The target is a MAPEG family protein from Xylariales.

Target sequence: MSGFIDLSQNYSFYAAPLAWFLAFVPGIYSKSLGGKNYDIANPRQYTENVQKDQKLDKATKSRILRCEAAASNGQETLGLFIASIIAANYAGVPVETINKLAGVYLGTRVLYNITYIFLQENTSFAPLRSLVWNVGLVSWITLFIKAGNRL

Starting nanobody, numbered sequentially along the chain: QVQLQESGGGLVQAGGSLRLSCAASGGFFGYYAIAWFRQAPGKAREFAAGINSFGTITDYEDSVKGRFTISRDNAKNTMYLQMNSLKPEDTAVYYCAADFDLLGFDVPRDDDYDYWGKGTQVTVSS

In silico complex, binder last:
């Protein structure tokens, strides 16, 4: 399957909307669990409404809050990732390198979401989540440094 | 900008040994994967040996395995290639290359490295 992807082709700009999607999906899942607590007229009240809800069980409330945190974390890094892709392409960093590092970032975003949302009901997984996040951080930092090295 | 300076090349008889050095200035080697590439006359430049930024992964082209040993000394900002049991087909210009790599998962074999030295000639006589 992966042998059919031609890494000499530049896929890196497609990674931008995919990274956005990966930051967006946890919020969708969160709202599917939160039911009436999400009010499109007052969307910023969602997590407060969930915390005050007396009918949701504690495990469901916790998962909703982790989904919202995962979404917020993804949005916080999205601009830096996109900027690193643009910088690397501008500077002429080799296309295969850009594809690889963008893929690492996307892979770590998937793992971050899985770890935080589904595995961190056991708080012992927090170090794994942090490790995964740091690998993603290093991937876009590497793109900026390599761009600087080529200019 | 990292600048790379090779040394240690020369003429040697078949079966002999040479040690190549690559000194870096203008940057800290510890953030870089480092490799030696070589280019024989009329041939493309090819990967010979490399070592990741952490020094935990080494990789060698098949024809040099067991004969060449790459090492690094980050305190001296220097990389070494010990070449033993040299053969006439090892005759080439040897280039030191450095590639920024904080992840350290592998050693790149492609010649997409960020920085290159000017090369040092190694000639192995029969």
């Amino acid at each position: 399957m992966s042998g059919f992807i031609d890494l000499s082709q530049n896929y890196s700009f497609y990674a931008a909307p995919l990274a956005w999607f990966l930051a967006f999906v946890p919020g969708i899942y969160s709202k599917s669990l939160g039911g009436k607590n999400y009010d499109i007229a007052n969307p910023r009240q969602y997590t407060e409404n969930v915390q005050k809800d007396q009918k949701l069980d504690k495990a469901t409330k916790s998962r909703i809050l982790r989904c919202e945190a995962a979404a917020s974390n993804g949005q916080e890094t999205l601009g830096l990732f996109i900027a690193s892709i643009i910088a690397a392409n501008y500077a002429g960093v080799p296309v295969e390198t850009i594809n690889k590092l963008a893929g690492v970032y996307l892979g770590t975003r998937v793992l971050y979401n899985i770890t935080y949302i589904f595995l961190q009901e056991n708080t012992s997984f927090a170090p794994l989540r942090s490790l995964v996040w740091n690998v993603g951080l290093v991937s876009w930092i590497t793109l900026f440094i390599k761009a600087g090295n080529r200019l | 900008q990292v600048q790379l300076q090779e040394s240690g090349g020369g003429l040697v008889q078949a079966g002999g040994s040479l040690r190549l050095s690559c000194a870096a200035s203008g940057g800290f080697f510890g953030y870089y994967a480092i490799a030696w590439f070589r280019q024989a006359p009329g041939k493309a430049r090819e990967f010979a040996a490399g070592i990741n930024s952490f020094g935990t992964i080494t990789d060698y082209e098949d024809s040099v395995k067991g004969r060449f040993t790459i090492s690094r000394d980050n305190a001296k900002n220097t990389m070494y290639l010990q070449m033993n049991s040299l053969k006439p087909e090892d005759t080439a210009v040897y280039y030191c290359a450095a590639d920024f790599d904080l992840l350290g998962f592998d050693v790149p074999r492609d010649d997409d490295y960020d920085y290159w030295g000017k090369g040092t000639q190694v000639t192995v006589s029969s």

Every structure and binding effect described here is computed rather than measured.

## Mutant 1: Tyr32Phe/Tyr115Gln

The nanobody's Tyr32, in CDR1, grazes the target's Asn149, while Tyr115, in CDR3, rests against that asparagine and hydrogen-bonds to it. The Tyr32Phe/Tyr115Gln substitutions reduce predicted affinity, so the starting design remains the parent sequence. No reliable pose emerges. Losing a hydroxyl at one position and a ring at the other may leave Asn149 poorly held.

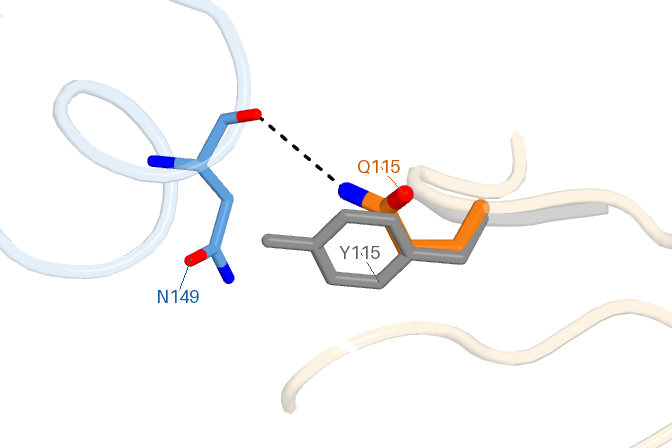
Tyr115Gln beside the target's Asn149, with the old side chain gray, the new one orange and target residues blue. Here and below, any dashes link polar atoms that lie close in one sampled model; the description keeps to bonds found in a majority of the models.

## Mutant 2: Phe100Val/Leu102Gln

In CDR3, Phe100 lies against the target's Thr142, Ile145 and Lys146, and Leu102 against its Val138. Predicted binding with Phe100Val/Leu102Gln worsens sharply, and the pair is dropped. The model cannot place this mutant with confidence. A smaller side chain and a more polar one probably cover this largely nonpolar helical surface less well.

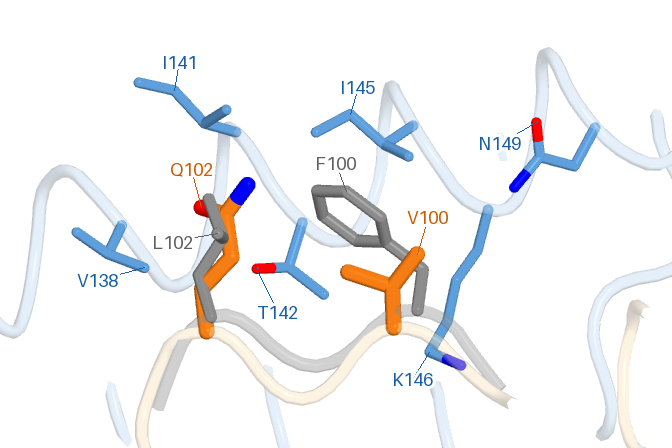
Phe100Val/Leu102Gln with the target's Val138, Thr142, Ile145 and Lys146.

## Mutant 3: Asp106Ser/Asp112Asn

Asp106 forms a salt bridge with the target's Lys100. Asp112 touches the target's Pro94 and has a backbone hydrogen bond with its Arg150. In the model, the Asp106Ser/Asp112Asn mutant may well bind about as tightly as the parent sequence, which stays. Ser106 loses the bridge, Asn112 keeps both contacts, and the nanobody's Tyr32 gains a hydrogen bond to Asn149. Neither charge seems essential.

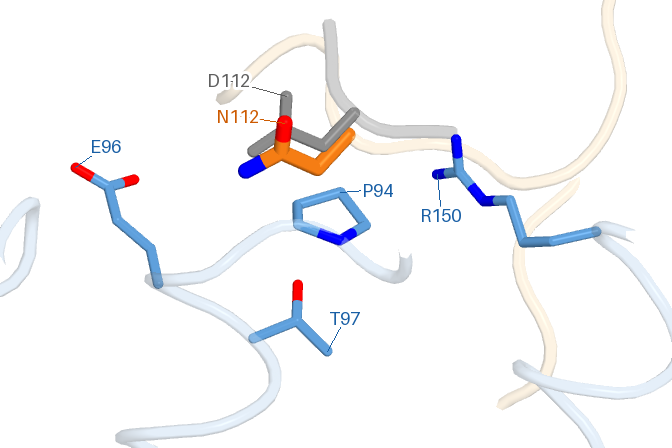
Asp112Asn among the target's Pro94, Glu96, Thr97 and Arg150.

## Mutant 4: Tyr31Phe/Asp110Ser

Tyr31 has no lasting contact with the target, and Asp110 sits near a like charge, the target's Glu96. With Tyr31Phe/Asp110Ser in place, predicted binding is much the same, and the parent sequence is unchanged. Neither new residue engages the target. The repulsion is gone, but it may have been weak to begin with.

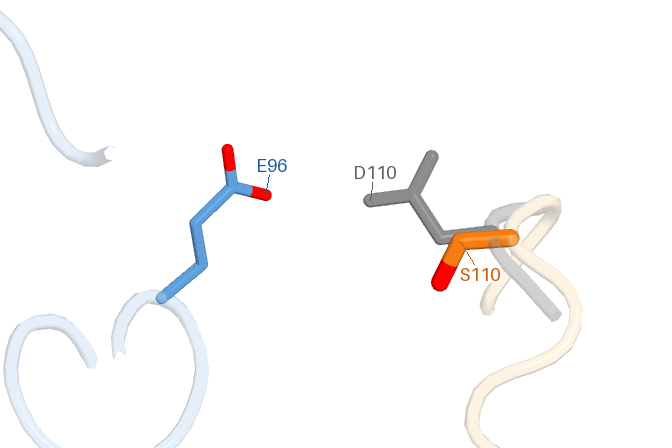
Asp110Ser near the target's Glu96.

## Mutant 5: Leu103Arg/Asp106Leu

Leu103 leans on the target's Val138, and Asp106 pairs with its Lys100. For Leu103Arg/Asp106Leu, we'd expect weaker binding than the parent sequence offers, so it is set aside. Its pose is uncertain. Since mutant 3 does without the salt bridge, the likelier problem is a charged arginine beside a valine, though Leu106 could contribute.

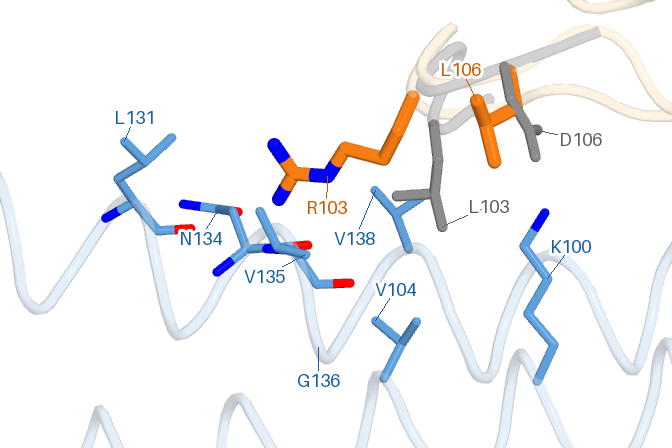
Leu103Arg/Asp106Leu laid onto the parent's pose, near the target's Lys100, Val135 and Val138.

## Mutant 6: Asp99Trp/Phe100Trp

Asp99 makes a salt bridge with the target's Lys146, which Phe100 also touches along with Thr142 and Ile145. Asp99Trp/Phe100Trp leaves the predicted hold on the target far looser and is discarded. No dependable pose is found. Adjacent tryptophans may crowd the helix, and the lysine loses a charged partner.

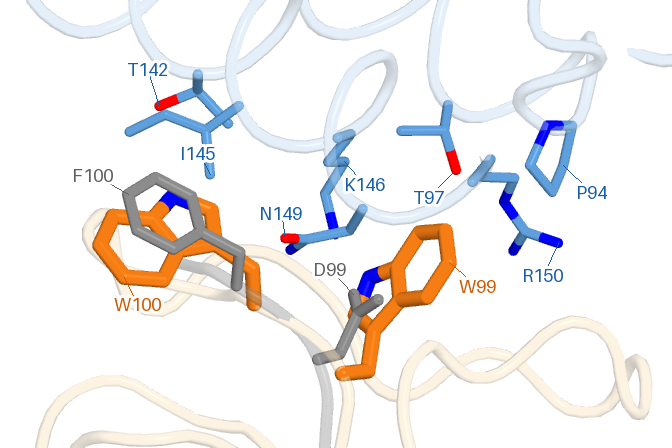
Asp99Trp/Phe100Trp with the target's Thr142, Ile145, Lys146 and Arg150.

## Mutant 7: Leu103Ser/Tyr113Arg

Leu103 contacts the target's Val138, while Tyr113 only brushes its Arg150. The Leu103Ser/Tyr113Arg substitutions greatly reduce predicted affinity and are not kept. The binding mode is unresolved. Serine offers the valine little nonpolar surface, and the new arginine could repel Arg150.

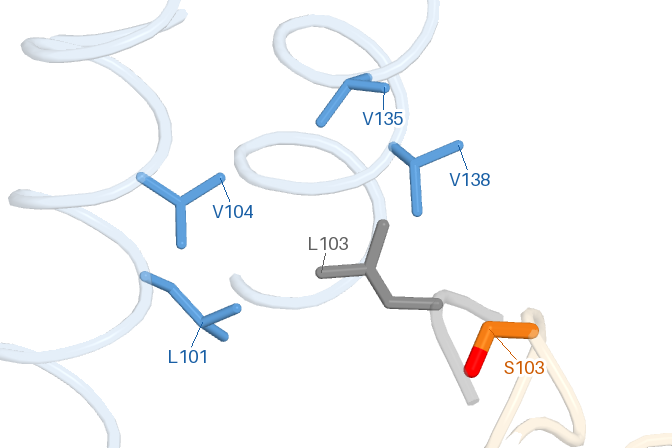
Leu103Ser near the target's Leu101, Val104, Val135 and Val138.

## Mutant 8: Asp99Leu/Phe100Tyr

Asp99 and Phe100 meet the target's Lys146, one by charge and the other by packing. Modelled binding with Asp99Leu/Phe100Tyr worsens greatly, so the parent sequence stands. Again there is no trustworthy pose. Tyrosine preserves the ring, which casts suspicion on the lost salt bridge, but the added hydroxyl may also fit badly.

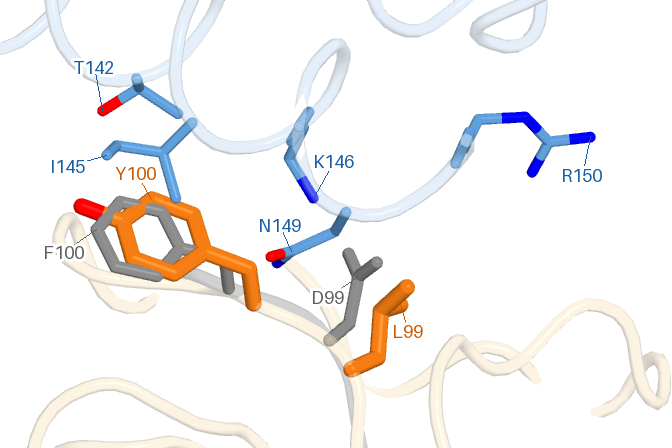
Asp99Leu/Phe100Tyr beside the target's Thr142, Ile145, Lys146 and Arg150.

## Mutant 9: Phe100Val/Leu102Thr

Phe100 and Leu102 together cover the target's helix from Val138 to Lys146. The Phe100Val/Leu102Thr mutant is predicted to bind far less tightly than the parent sequence and goes no further. It cannot be placed reliably. As in mutant 2, valine comes with a polar neighbor, so either could be responsible for the loss.

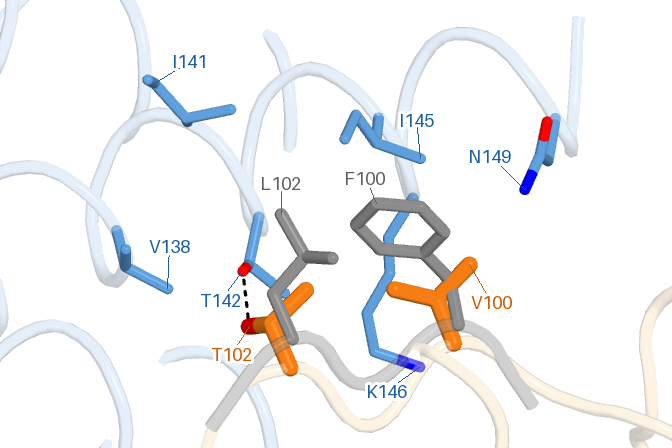
Phe100Val/Leu102Thr facing the target's Val138, Thr142, Ile145 and Lys146.

## Mutant 10: Phe100Leu/Asp114Lys

Phe100 sits on the target's helix, while Asp114 forms salt bridges with the target's Lys146 and Arg150 and both touches and hydrogen-bonds to its Asn149. With Phe100Leu/Asp114Lys in place, computed binding is much poorer, and the pair is rejected. The pose is unclear. A lysine facing two positive residues probably repels them, and losing the ring may add to the cost.

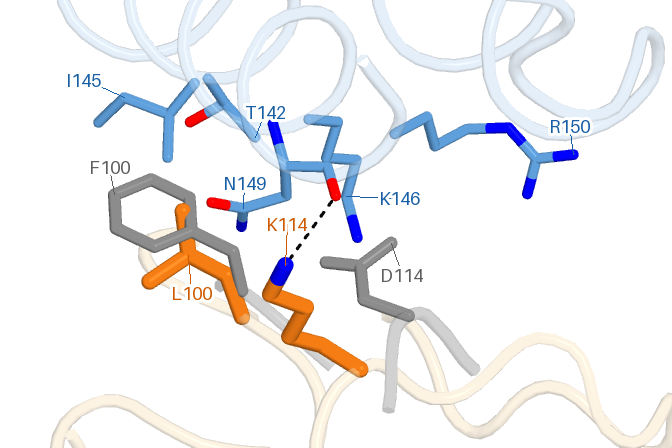
Phe100Leu/Asp114Lys with the target's Ile145, Lys146, Asn149 and Arg150.

## Mutant 11: Phe100Gly/Leu103Gln

Phe100 covers the target's Thr142, Ile145 and Lys146, and Leu103 meets its Val138. For Phe100Gly/Leu103Gln, we'd expect much weaker binding, so the parent sequence is retained. The model settles on no convincing arrangement. Glycine has no side chain and glutamine is polar, so two hydrophobic contacts are likely compromised at once.

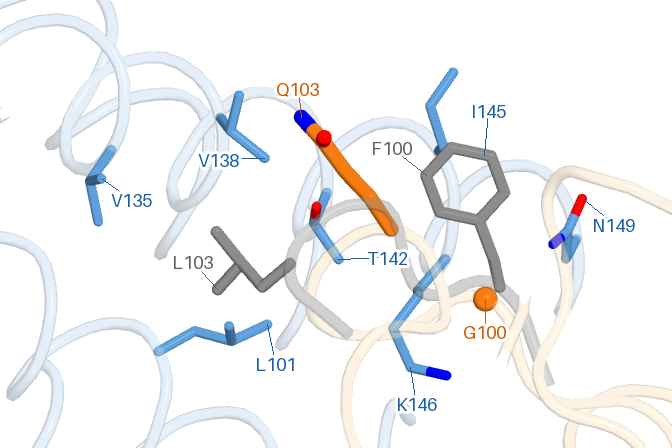
Phe100Gly/Leu103Gln laid onto the parent's pose, by the target's Val138, Thr142, Ile145 and Lys146.

## Mutant 12: Tyr31Phe/Asp114Glu

Tyr31 makes no steady contact, whereas Asp114 engages the target's Lys146, Asn149 and Arg150. Tyr31Phe/Asp114Glu leaves the predicted hold far tighter, and this mutant becomes the parent sequence.

Glu114 lies against all three target residues, keeping the Lys146 salt bridge and Asn149 hydrogen bond. Arg150 now pairs with the nanobody's Asp99 and Asp112 instead. Asp112 leaves Pro94, and Phe100 gains a backbone hydrogen bond with Lys146. Phe31 still touches nothing consistently and was part of neutral mutant 4, so glutamate's extra reach is the likelier cause, though it is not tested alone.

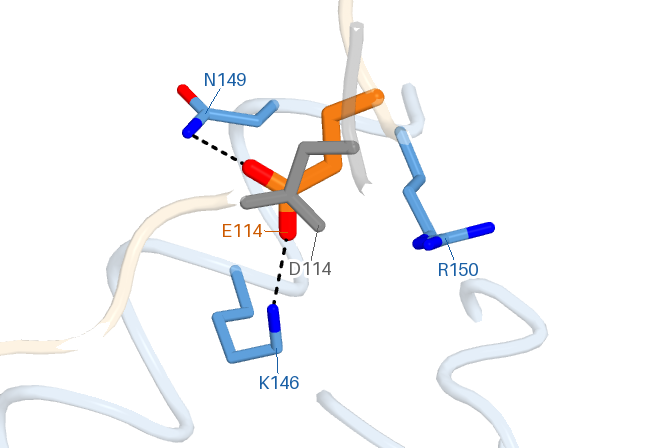
Asp114Glu against the target's Lys146, Asn149 and Arg150.

## Mutant 13: Phe100Ile/Asp106Asn

Phe100 now combines its packing on the target's Thr142, Ile145 and Lys146 with that backbone bond, and Asp106 still pairs with the target's Lys100. The Phe100Ile/Asp106Asn substitutions sharply reduce predicted affinity and are dropped. Ile100 keeps the other contacts but loses Thr142, and Asn106 loses the salt bridge. Because mutant 3 tolerates a missing bridge, the ring's broader coverage probably matters more.

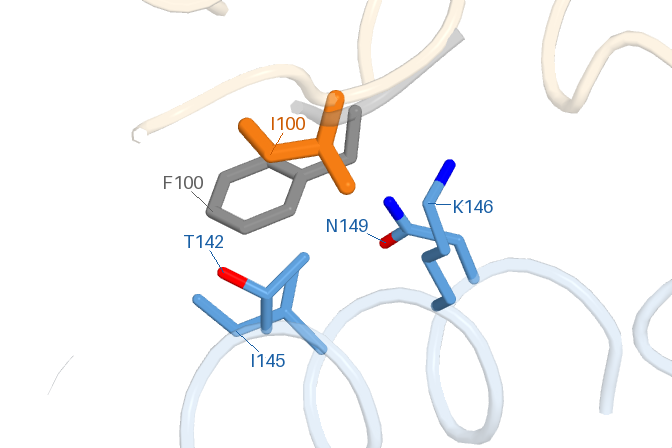
Phe100Ile beside the target's Thr142, Ile145, Lys146 and Asn149.

## Mutant 14: Phe54Tyr/Leu102Pro

Phe54, in CDR2, has no stable contact with the target, and Leu102 rests on the target's Val138. Predicted binding with Phe54Tyr/Leu102Pro improves, and both substitutions enter the parent sequence.

Pro102 reaches Thr142 as well as Val138, while Tyr54 stays out of contact. The nanobody's Tyr32 gains a hydrogen bond to Asn149, and Asp112 trades its Arg150 salt bridge for contact with Pro94. Proline may help by stiffening the loop while staying nonpolar, although the two substitutions are never separated.

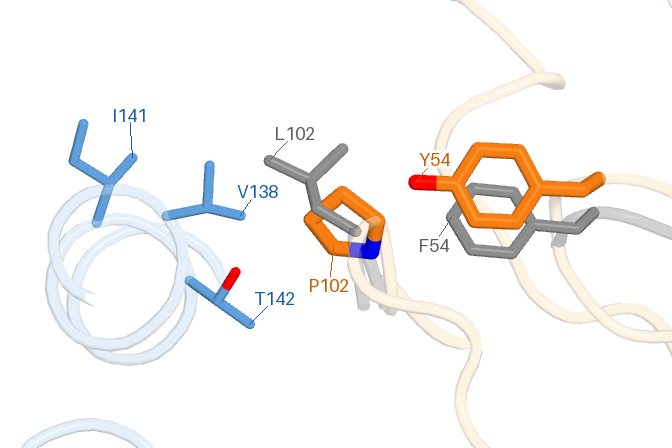
Leu102Pro and Phe54Tyr, with the target's Val138, Ile141 and Thr142.

## Mutant 15: Asp99Val/Asp106Gln

Asp99 now bridges the target's Lys146 and Arg150, and Asp106 its Lys100. The Asp99Val/Asp106Gln mutant is predicted to bind far less tightly than the parent sequence, which remains. Val99 only skims Lys146, and Gln106 only skims Lys100. The nanobody's Asp112 picks up a salt bridge with Lys146, but Glu114 loses its packing on Lys146 and Arg150. As in mutants 6 and 8, removing the charge at position 99 looks costly.

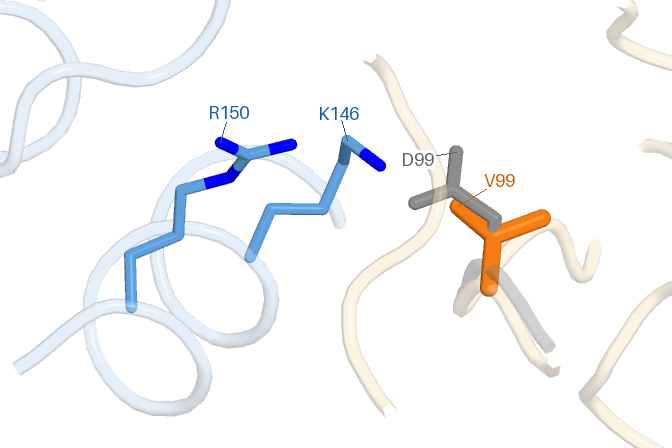
Asp99Val near the target's Lys146 and Arg150.

## Mutant 16: Tyr32Glu/Phe100Asn

Tyr32 hydrogen-bonds to the target's Asn149, and Phe100 spans its Thr142, Ile145 and Lys146. With Tyr32Glu/Phe100Asn in place, predicted binding is far worse, and the parent sequence is kept. No credible pose results. A small polar asparagine is probably a poor stand-in for the ring, and glutamate may not reproduce the tyrosine's bond.

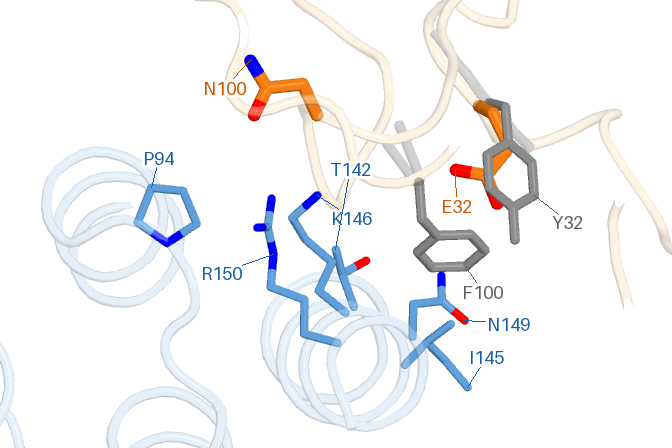
Tyr32Glu/Phe100Asn laid onto the parent's pose, near the target's Thr142, Ile145, Lys146 and Asn149.

## The final design

The best design is mutant 14, carrying Tyr31Phe/Phe54Tyr/Leu102Pro/Asp114Glu. It is predicted to bind far better than the starting nanobody, with moderate confidence in the modelled interface.

Final sequence: QVQLQESGGGLVQAGGSLRLSCAASGGFFGFYAIAWFRQAPGKAREFAAGINSYGTITDYEDSVKGRFTISRDNAKNTMYLQMNSLKPEDTAVYYCAADFDPLGFDVPRDDDYEYWGKGTQVTVSS

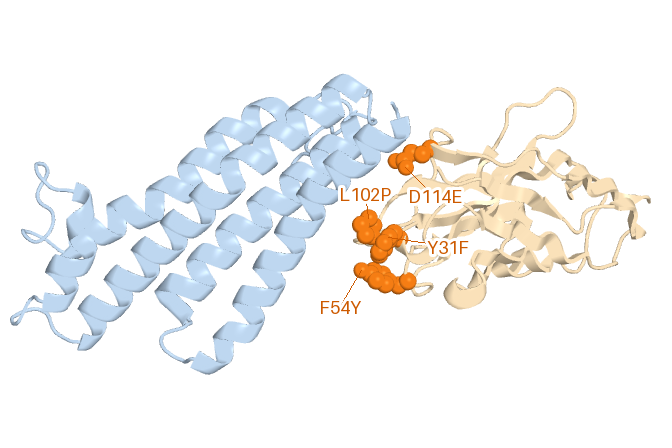
The final complex, with the target pale blue, the nanobody pale orange and side chains that differ from the start as orange spheres.

## What this target wants

The predictions favor a CDR3 that lays nonpolar side chains along the target's helix: Phe100 on Thr142, Ile145 and Lys146, Pro102 on Val138 and Thr142, and Leu103 on Val138 and Ser139. They also favor acids at nanobody positions 99 and 114 facing the target's Lys146 and Arg150, preferably glutamate at 114, with Tyr32 and Tyr115 hydrogen-bonding to its Asn149. The nanobody's charges at 106, 110 and 112 appear less important.

The predictions argue against replacing Phe100, removing the acid at 99, putting polar or charged side chains at 102 or 103, and bringing positive charge near Lys146 and Arg150. Every mutant carries two substitutions, so these preferences for single positions remain inferences.